User: The target is a hemerythrin-like domain-containing protein from Euzebyales.

Target sequence: MPSISSELDLHRVRLIALPLAVMARAREQHEGLMREFALIVNPHPNTDHDVPRRLLDVATALRERLAAFTAEPNALIERAIQRGDRSIDTEMRLPAEAREAALSLAALLEEADDYCRQGDLLTLATPPELVTFRRWYLGQIVEQLEGAAPVAWPTWCDAADSEPPAPS

Starting binder: DDDDDDDERKKKRKKLEKLFEELLEYLEFLLKIVDDIDDDDDDDDDDEEKEKKEILKAIVQILQIFPLMYILFRLFKAYFRFDDDD

In silico complex, binder last:
Amino acid sequence: MPSISSELDLHRVRLIALPLAVMARAREQHEGLMREFALIVNPHPNTDHDVPRRLLDVATALRERLAAFTAEPNALIERAIQRGDRSIDTEMRLPAEAREAALSLAALLEEADDYCRQGDLLTLATPPELVTFRRWYLGQIVEQLEGAAPVAWPTWCDAADSEPPAPS
Amino acid sequence: DDDDDDDERKKKRKKLEKLFEELLEYLEFLLKIVDDIDDDDDDDDDDEEKEKKEILKAIVQILQIFPLMYILFRLFKAYFRFDDDD
Repeated sequence: MPSISSELDLHRVRLIALPLAVMARAREQHEGLMREFALIVNPHPNTDHDVPRRLLDVATALRERLAAFTAEPNALIERAIQRGDRSIDTEMRLPAEAREAALSLAALLEEADDYCRQGDLLTLATPPELVTFRRWYLGQIVEQLEGAAPVAWPTWCDAADSEPPAPS
Repeated sequence: DDDDDDDERKKKRKKLEKLFEELLEYLEFLLKIVDDIDDDDDDDDDDEEKEKKEILKAIVQILQIFPLMYILFRLFKAYFRFDDDD
């Protein structure tokens, strides 16, 4: 029996000191991206069957279908920002399968940023603060689903600044 | 010298297409999860189906599409940059 993890067994993943300024910056860029995708793709009608068009279509469908699922978390974050909070503690309940999904997403995003950094596309690479946030966010999911204790955002950032020397 | 530029551009375009296909697979996987939720949204949902929906919702929220959309936007700009350089 593959995947014998209980489908009813949800694991708590805690996001301690979730940085609201970083979230707001990322969210602001995200809200504009779908509109810019449509504007970029529409002037290029030659791409009606290409992977970029299909990718835009699937991403648009996901955004539409997930709107109800994302409205409450987005409202929570927005209210905390309006209160002037700098961070919040929050948690998620995730099935074990989310570990693999988070690992796959992290690898894809790292590969995409490497692509941007290796070429004339440096201005398209994810800004360093958002890379640090992405690594923390997805890393907390992976590590806590593997049994590790939560690591707060400020602690994570301090450890990244104190990166030990390479062994060789 | 100019021949090396053309080969390098082709390699970068191919790598970008590969990245797009990998991202497409990932997004289609997520969309299948969401479609499973909608197909089971009949009036006769039992407790197991409602719990499955909460699990799938959590997976989708956790993976959050905003980092993925951020990368998609940047990769689309790179793609259309190759078209403009044509």

Model: All structures and effects on binding here are computed predictions, not measurements.

User: Does changing the binder's Glu21 to Phe undermine what the starting design already does well?

Model: Yes, it is predicted to undermine it. Glu21, in the first helix, rests against the target's Val51, and with Phe the binder has no reliable placement. The target's Arg54 is nearby, so an acid may suit this spot better than a bulky ring. The starting design remains the best design so far.

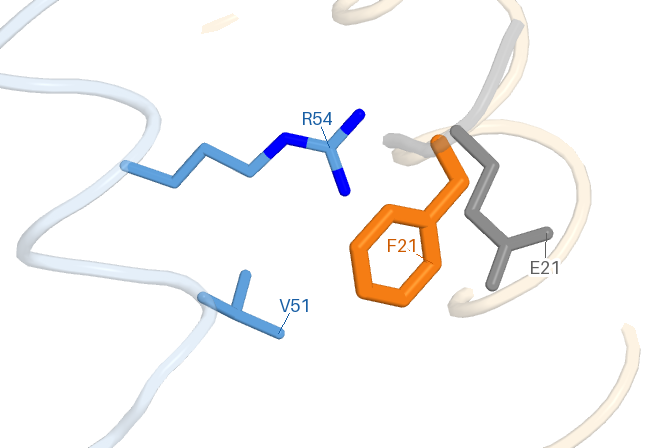
Glu21 to Phe near the target's Val51 and Arg54, with the old side chain gray, the new one orange and target residues blue. In every panel, a dashed line is a polar contact in that particular model; only those that persist from model to model count as bonds in the text.

User: Is a candidate with Phe20 to Val and Leu31 to Ile predicted to bind more weakly than the best design so far, or more strongly?

Model: More weakly, most likely, and its predicted position is uncertain. In the first helix, Phe20 covers the target's Val51, Pro52 and Leu55, while Leu31 meets its Ala61 and Leu62. Val has less reach, and both new side chains branch close to the backbone, which helices tolerate less well. Either could be responsible, and neither is kept.

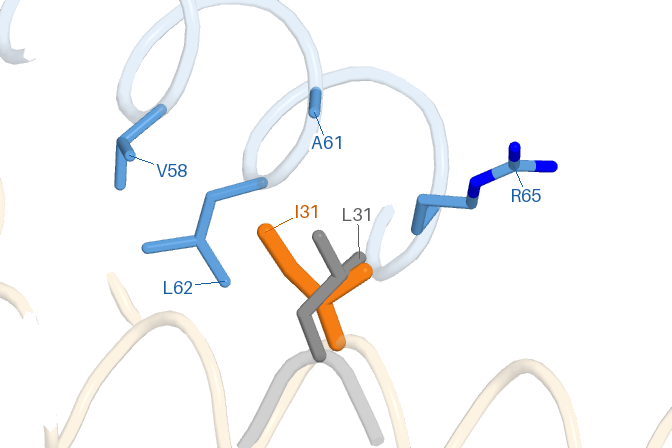
Leu31 to Ile, with the target's Val58, Ala61, Leu62 and Arg65.

User: Is Asp38 to Glu with Tyr70 to Pro an upgrade for predicted binding?

Model: No, it's a predicted sideways move, and is not adopted. Glu38 preserves the salt bridge to the target's Arg65. Tyr70, early in the third helix, hydrogen-bonds to the target's Gln29 and touches Leu33, Thr126, Pro127 and Leu130, whereas Pro reaches only the target's His30 and Leu33. The ring's broad contact appears dispensable, though new contacts from the binder's Ile59 and Gln64 may compensate.

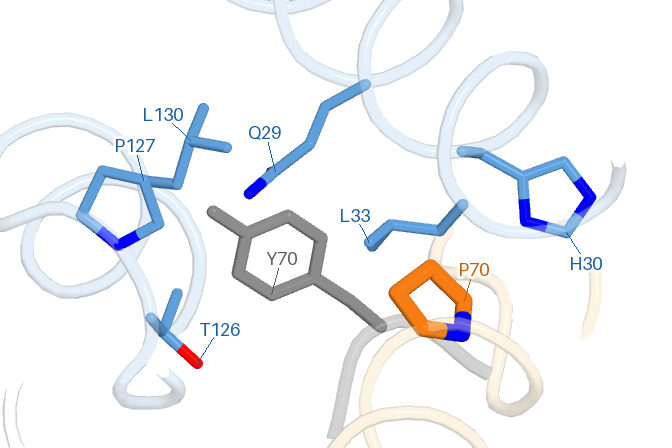
Tyr70 to Pro, with the target's Gln29, His30, Leu33, Thr126, Pro127 and Leu130.

User: Does Glu28 to Gln undermine the best design so far?

Model: No, it keeps pace in the prediction. Glu28, in the first helix, forms a salt bridge with the target's Arg54 and lies against its Val58. Neutral Gln only grazes them, suggesting that this charge pair contributes little. Glu28 stays.

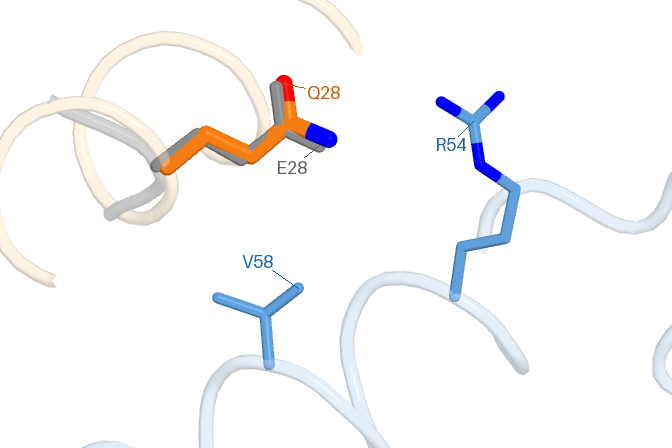
Glu28 to Gln beside the target's Arg54 and Val58.

User: Would Ile37 to Leu with Phe73 to Ser make predicted binding weaker, or stronger?

Model: Probably neither; the predictions are roughly equal, so the pair is not kept. The binder's position 37 has no lasting target contact either way. Phe73, in the third helix, spreads across the target's Leu33, Glu36, Phe37 and Ile40, and little Ser retains only Leu33. The contacts don't explain why losing so much nonpolar surface is tolerated.

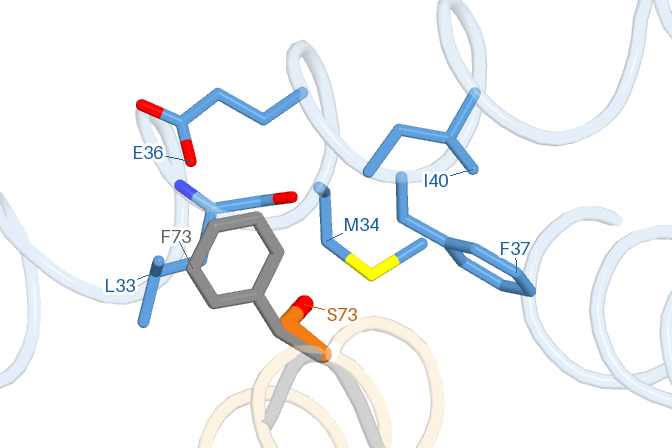
Phe73 to Ser, with the target's Leu33, Met34, Glu36, Phe37 and Ile40.

User: Is Val34 to Ser with Leu68 to His an upgrade?

Model: No, it's a predicted downgrade, with no dependable binding arrangement. Val34, in the first helix, sits against the target's Arg65 and Leu66, and Leu68, in the third, against its Leu105. Both replacements bring polar groups to greasy leucines, a plausible cost that can't be divided between them. The pair is dropped.

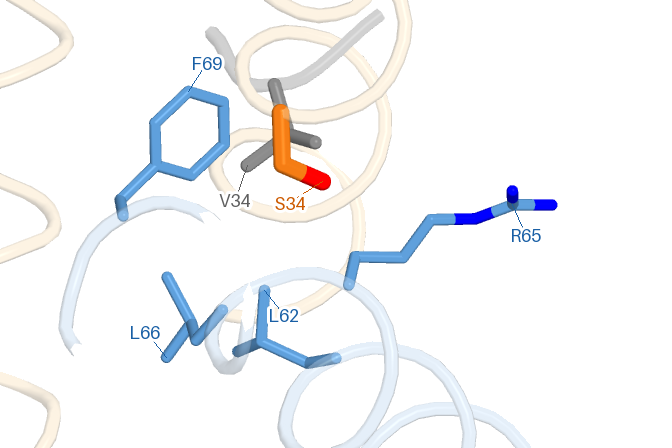
Val34 to Ser, with the target's Leu62, Arg65, Leu66 and Phe69.

User: Does Lys12 to Met with Lys57 to Tyr undermine the best design so far?

Model: Yes, it is expected to, and the binder no longer settles convincingly on the target. Lys12, in the first helix, touches the target's Tyr115 with a backbone hydrogen bond, and Lys57, in the second, leans on its Phe69. Both replacements remove positive charge facing an aromatic ring, but the cause is unresolved. Both lysines stay.

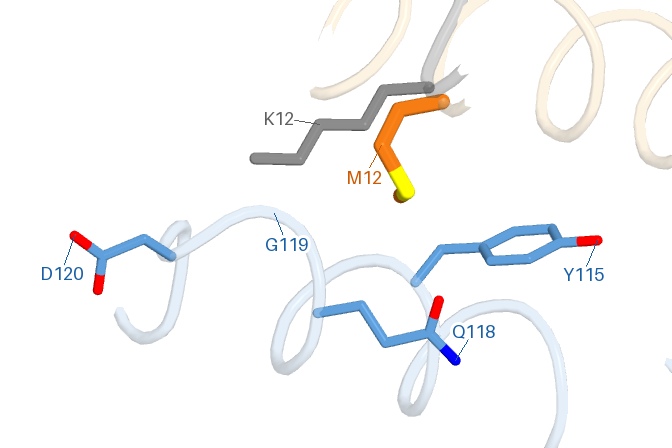
Lys12 to Met, with the target's Tyr115, Gln118, Gly119 and Asp120.

User: Is a candidate with Leu19 to Ile and Ile37 to Val expected to bind more weakly, or more strongly?

Model: Roughly the same, by prediction. Ile19, in the first helix, keeps leucine's contacts with the target's Glu111 and Ala112 and adds Tyr115, which the binder's Lys12 releases. The binder's position 37 still has no regular partner. These conservative replacements seem to preserve the fit, and are not carried forward.

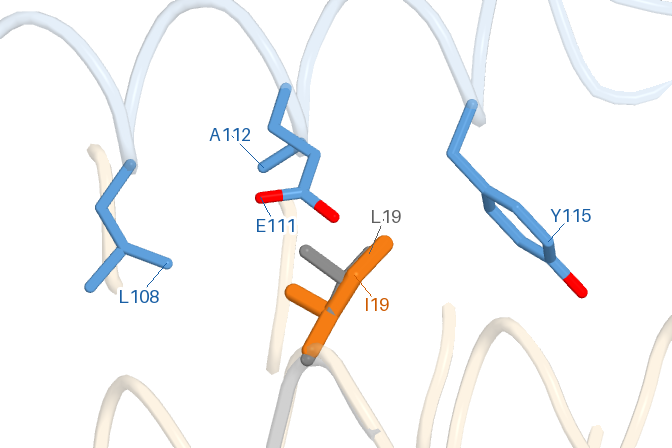
Leu19 to Ile, with the target's Leu108, Glu111, Ala112 and Tyr115.

User: Is Tyr26 to Phe an upgrade?

Model: No, the modelled move is sideways. Tyr26, in the first helix, hydrogen-bonds to the backbone of the target's Ala101 and touches its Ser104, Leu105 and Leu108. Phe lacks the hydroxyl and holds only Leu105, so the hydrogen bond looks optional. Tyr26 remains.

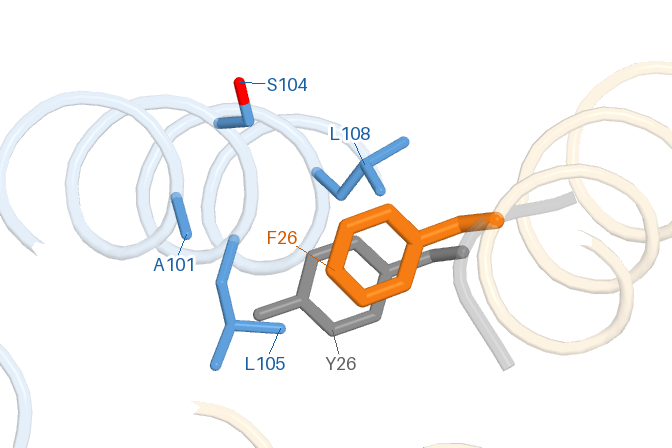
Tyr26 to Phe, with the target's Ala101, Ser104, Leu105 and Leu108.

User: Does Tyr79 to Leu with Asp84 to Ser undermine the best design so far?

Model: Yes, the prediction worsens and the binder's placement becomes doubtful. Both sit late in the third helix, where Tyr79 lies against the target's Pro52 and Asp84 has no consistent contact. Aromatic rings stack well on proline, so losing Tyr may matter, although Ser84 could contribute. Neither is kept.

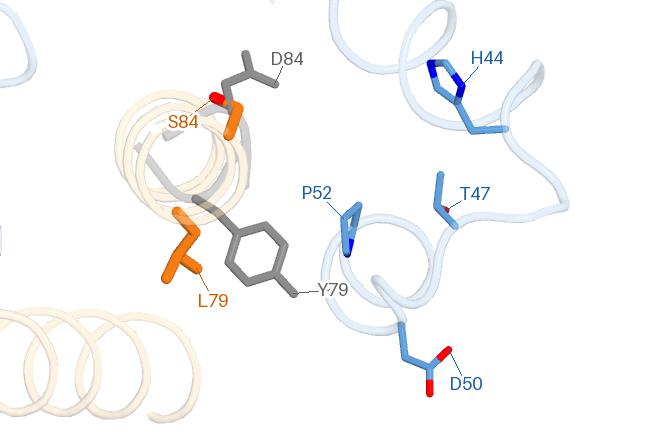
Tyr79 to Leu and Asp84 to Ser, with the target's His44, Thr47, Asp50 and Pro52.

User: Would Lys57 to Pro make the modelled binding weaker, or stronger?

Model: Probably neither; it is computed to be about equal and is set aside. Pro gives up lysine's contact with the target's Phe69 and finds no substitute. Since even a helix-disrupting residue is tolerated, the earlier setback with Met12 and Tyr57 probably isn't due simply to losing Lys57.

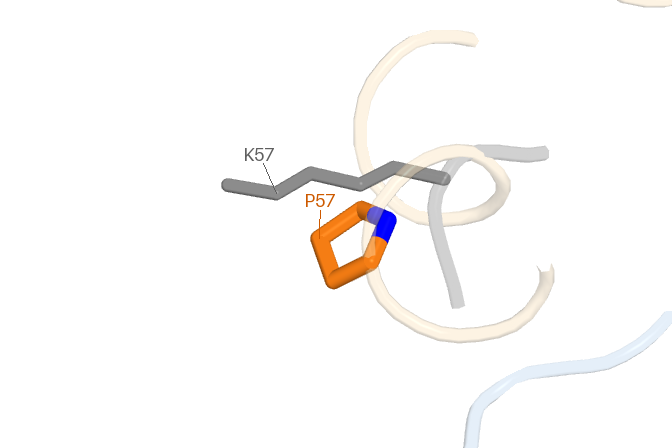
Lys57 to Pro, with the old binder laid onto the new pose.

User: Is Leu56 to Lys with Arg74 to Gln an upgrade?

Model: Yes, it's a predicted upgrade and becomes the best design so far. Leu56, in the second helix, has no steady partner, whereas Lys lies against the target's Phe69. Arg74, in the third, hydrogen-bonds to the backbone of the target's Thr123 and Leu124, and Gln lets go. The binder shifts: its Glu21 gains a salt bridge to the target's Arg54, and its Glu51 and Glu54 reach the target's Leu10 and Arg93, while some other contacts lapse. The new seating may explain the gain, but neither replacement can be credited alone.

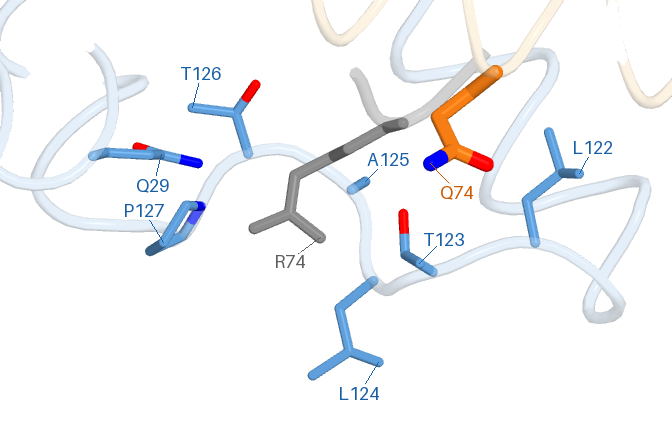
Arg74 to Gln, with the target's Gln29 and its stretch from Leu122 to Pro127.

User: Does Tyr70 to Pro, by itself, undermine this new design?

Model: No, it is predicted to keep pace. In the shifted pose, Tyr70 touches only the target's Leu33, and Pro adds its Gln29 and His30, though the binder's Glu21 loses its salt bridge. Proline often fits near a helix's start, which may explain why it is again tolerated. Tyr70 stays.

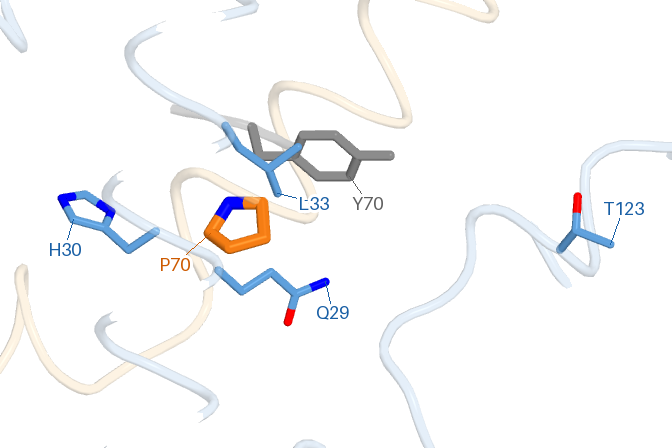
Tyr70 to Pro, with the target's Gln29, His30, Leu33 and Thr123.

User: Is a candidate with Asp38 to Ala and Ile62 to Tyr predicted to bind more weakly, or more strongly?

Model: Much more weakly, by prediction, so both replacements are discarded. Ala38 loses the salt bridge to the target's Arg65. Ile62, in the second helix, just brushes the target's Leu105, while Tyr reaches its Met92, Tyr137 and Ile141. The binder shifts, and its Glu21, Glu51 and Glu54 lose their recently gained contacts. The larger ring may displace the helix, the missing charge may loosen it, or both.

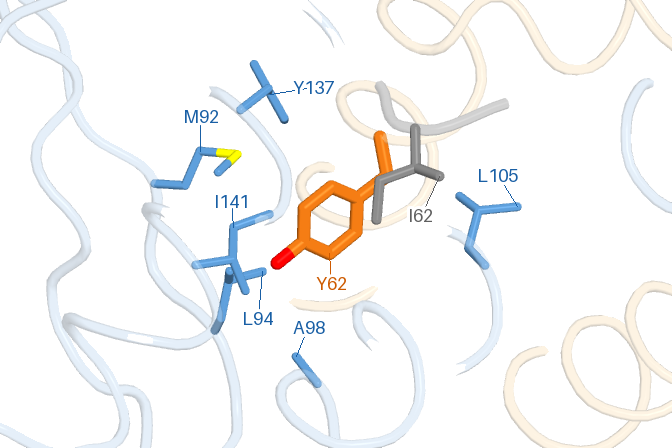
Ile62 to Tyr, with the target's Met92, Leu94, Ala98, Leu105, Tyr137 and Ile141.

User: Is Leu19 to Ile with Gln64 to Ile an upgrade?

Model: No, it's a computed downgrade in a different pose, and is not kept. Ile19 holds the target's Tyr115 but trades Glu111 and Ala112 for Leu108. Gln64, in the second helix, skims a partly polar patch including the target's His30, Thr70 and Asn74, and Ile makes no stable contact. Ile19 was tolerated earlier, which points tentatively to Ile64, although the surrounding design has changed.

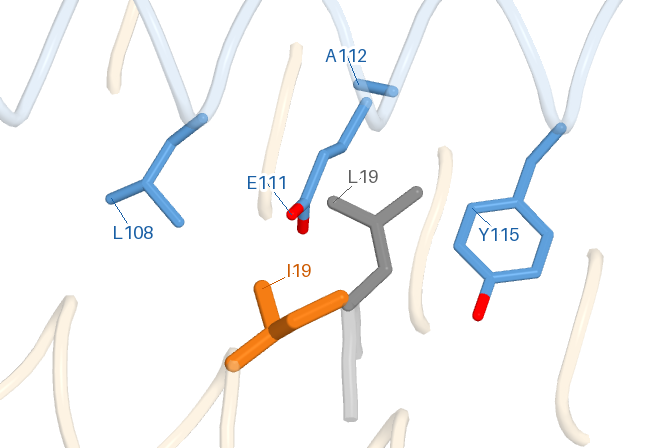
Leu19 to Ile, with the target's Leu108, Glu111, Ala112 and Tyr115.

User: Does Leu63 to Ile undermine the best design so far?

Model: No, it builds on it with a large predicted gain, becoming the best design so far. Both side chains, in the second helix, touch the target's Leu62, so that contact alone doesn't explain it. Elsewhere, the binder's Val34 and Lys56 gain the target's Leu66 and its Lys53 gains Phe69, while some first-helix contacts with the target's Val58 and Leu108 fade. Isoleucine's different branching may seat the second helix better.

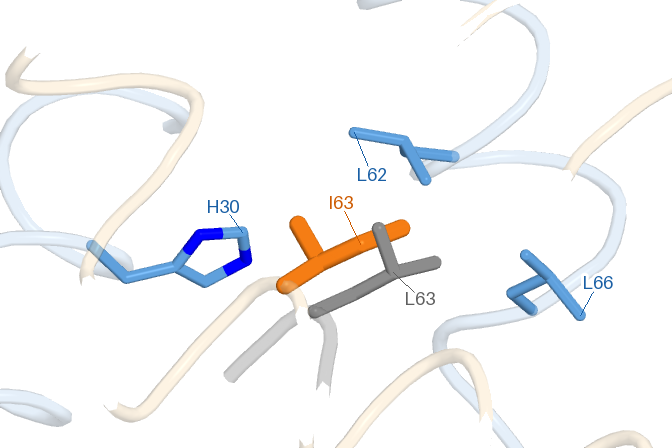
Leu63 to Ile, with the target's His30, Leu62 and Leu66.

User: Would Asp38 to Glu with Val60 to Ala make the computed binding weaker, or stronger?

Model: Weaker, the prediction says, so neither is adopted. Glu38 again maintains the salt bridge to the target's Arg65. Val60, in the second helix, lies against the target's Phe69 and Thr70, while Ala touches Leu66 instead, and the binder's Lys57 and Ile62 lose the target's Pro73 and Tyr137. The smaller Ala is the likelier cause, though it is not isolated.

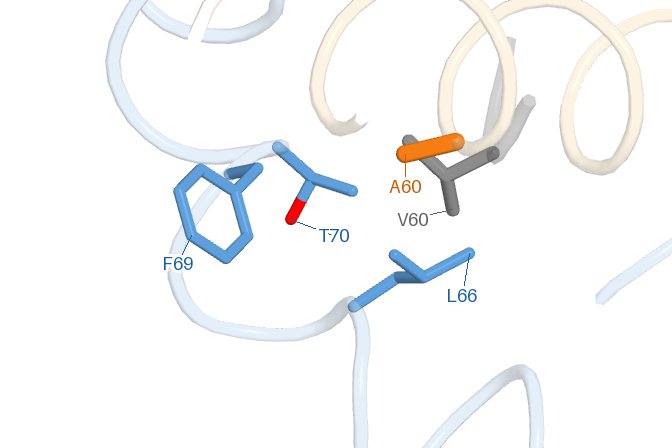
Val60 to Ala, with the target's Leu66, Phe69 and Thr70.

User: Is Ile59 to Phe an upgrade?

Model: No, it's a large predicted downgrade, and Ile59 stays. This second-helix residue only grazes the target's Leu66, and Phe does no better with its Ala101. First-helix contacts rearrange, and the binder's Glu21 loses its salt bridge to the target's Arg54. The ring may disturb how the binder's helices fit together while adding little contact.

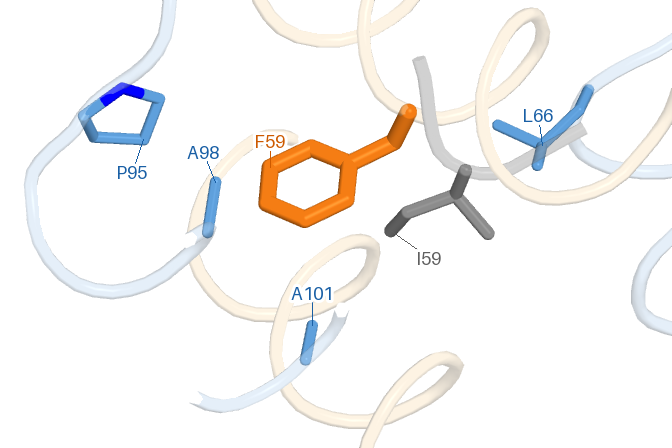
Ile59 to Phe, with the target's Leu66, Pro95, Ala98 and Ala101.

User: Which design comes out best, and what does this target want?

Model: The best carries Leu56 to Lys, Arg74 to Gln and Leu63 to Ile. It is predicted to bind far better than the start, with a confidently modelled interface.

Final sequence: DDDDDDDERKKKRKKLEKLFEELLEYLEFLLKIVDDIDDDDDDDDDDEEKEKKEIKKAIVQIIQIFPLMYILFQLFKAYFRFDDDD

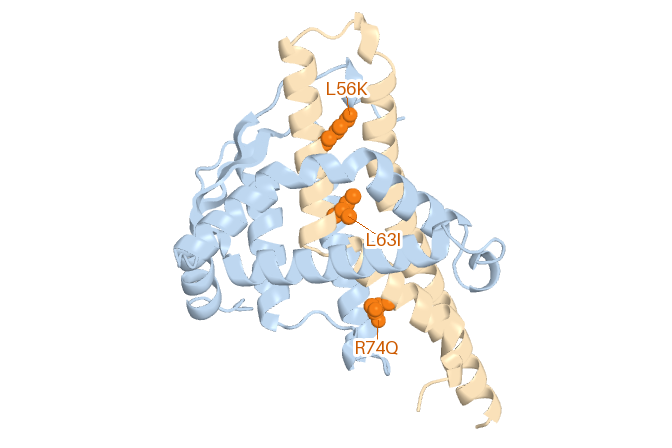
The final complex, with the target pale blue, the binder pale orange and side chains that differ from the start as orange spheres.

The predictions favor a broad nonpolar face with charged edges. In the binder's second helix, they favor Ile63 against the target's Leu62, Val60 against its Phe69 and Thr70, and Ile rather than Phe at 59. Lys56, also against the target's Phe69, is favored together with Gln74.

The binder's Leu31, Val34 and Leu68 supply nonpolar contact with the target's Val58, Leu66 and Leu105, respectively. Its Phe66, Met69 and Phe76 also make extensive contacts, though their importance is untested. Acids suit the binder's position 21, facing the target's Arg54, and position 38, where Asp or Glu pairs with its Arg65. The binder's positions 26, 28, 37, 57, 70 and 73 each accept at least one replacement with little change in predicted binding, though most of that evidence comes before the pose shifts.

The predictions argue against Phe at the binder's positions 21 and 59. Less certainly, because these replacements come in pairs, they disfavor Tyr at 62, Ile at 64, polar groups at 34 and 68, and smaller side chains at 20, 60 and 79. Overall, they reward how the helices sit together on the target more than added bulk.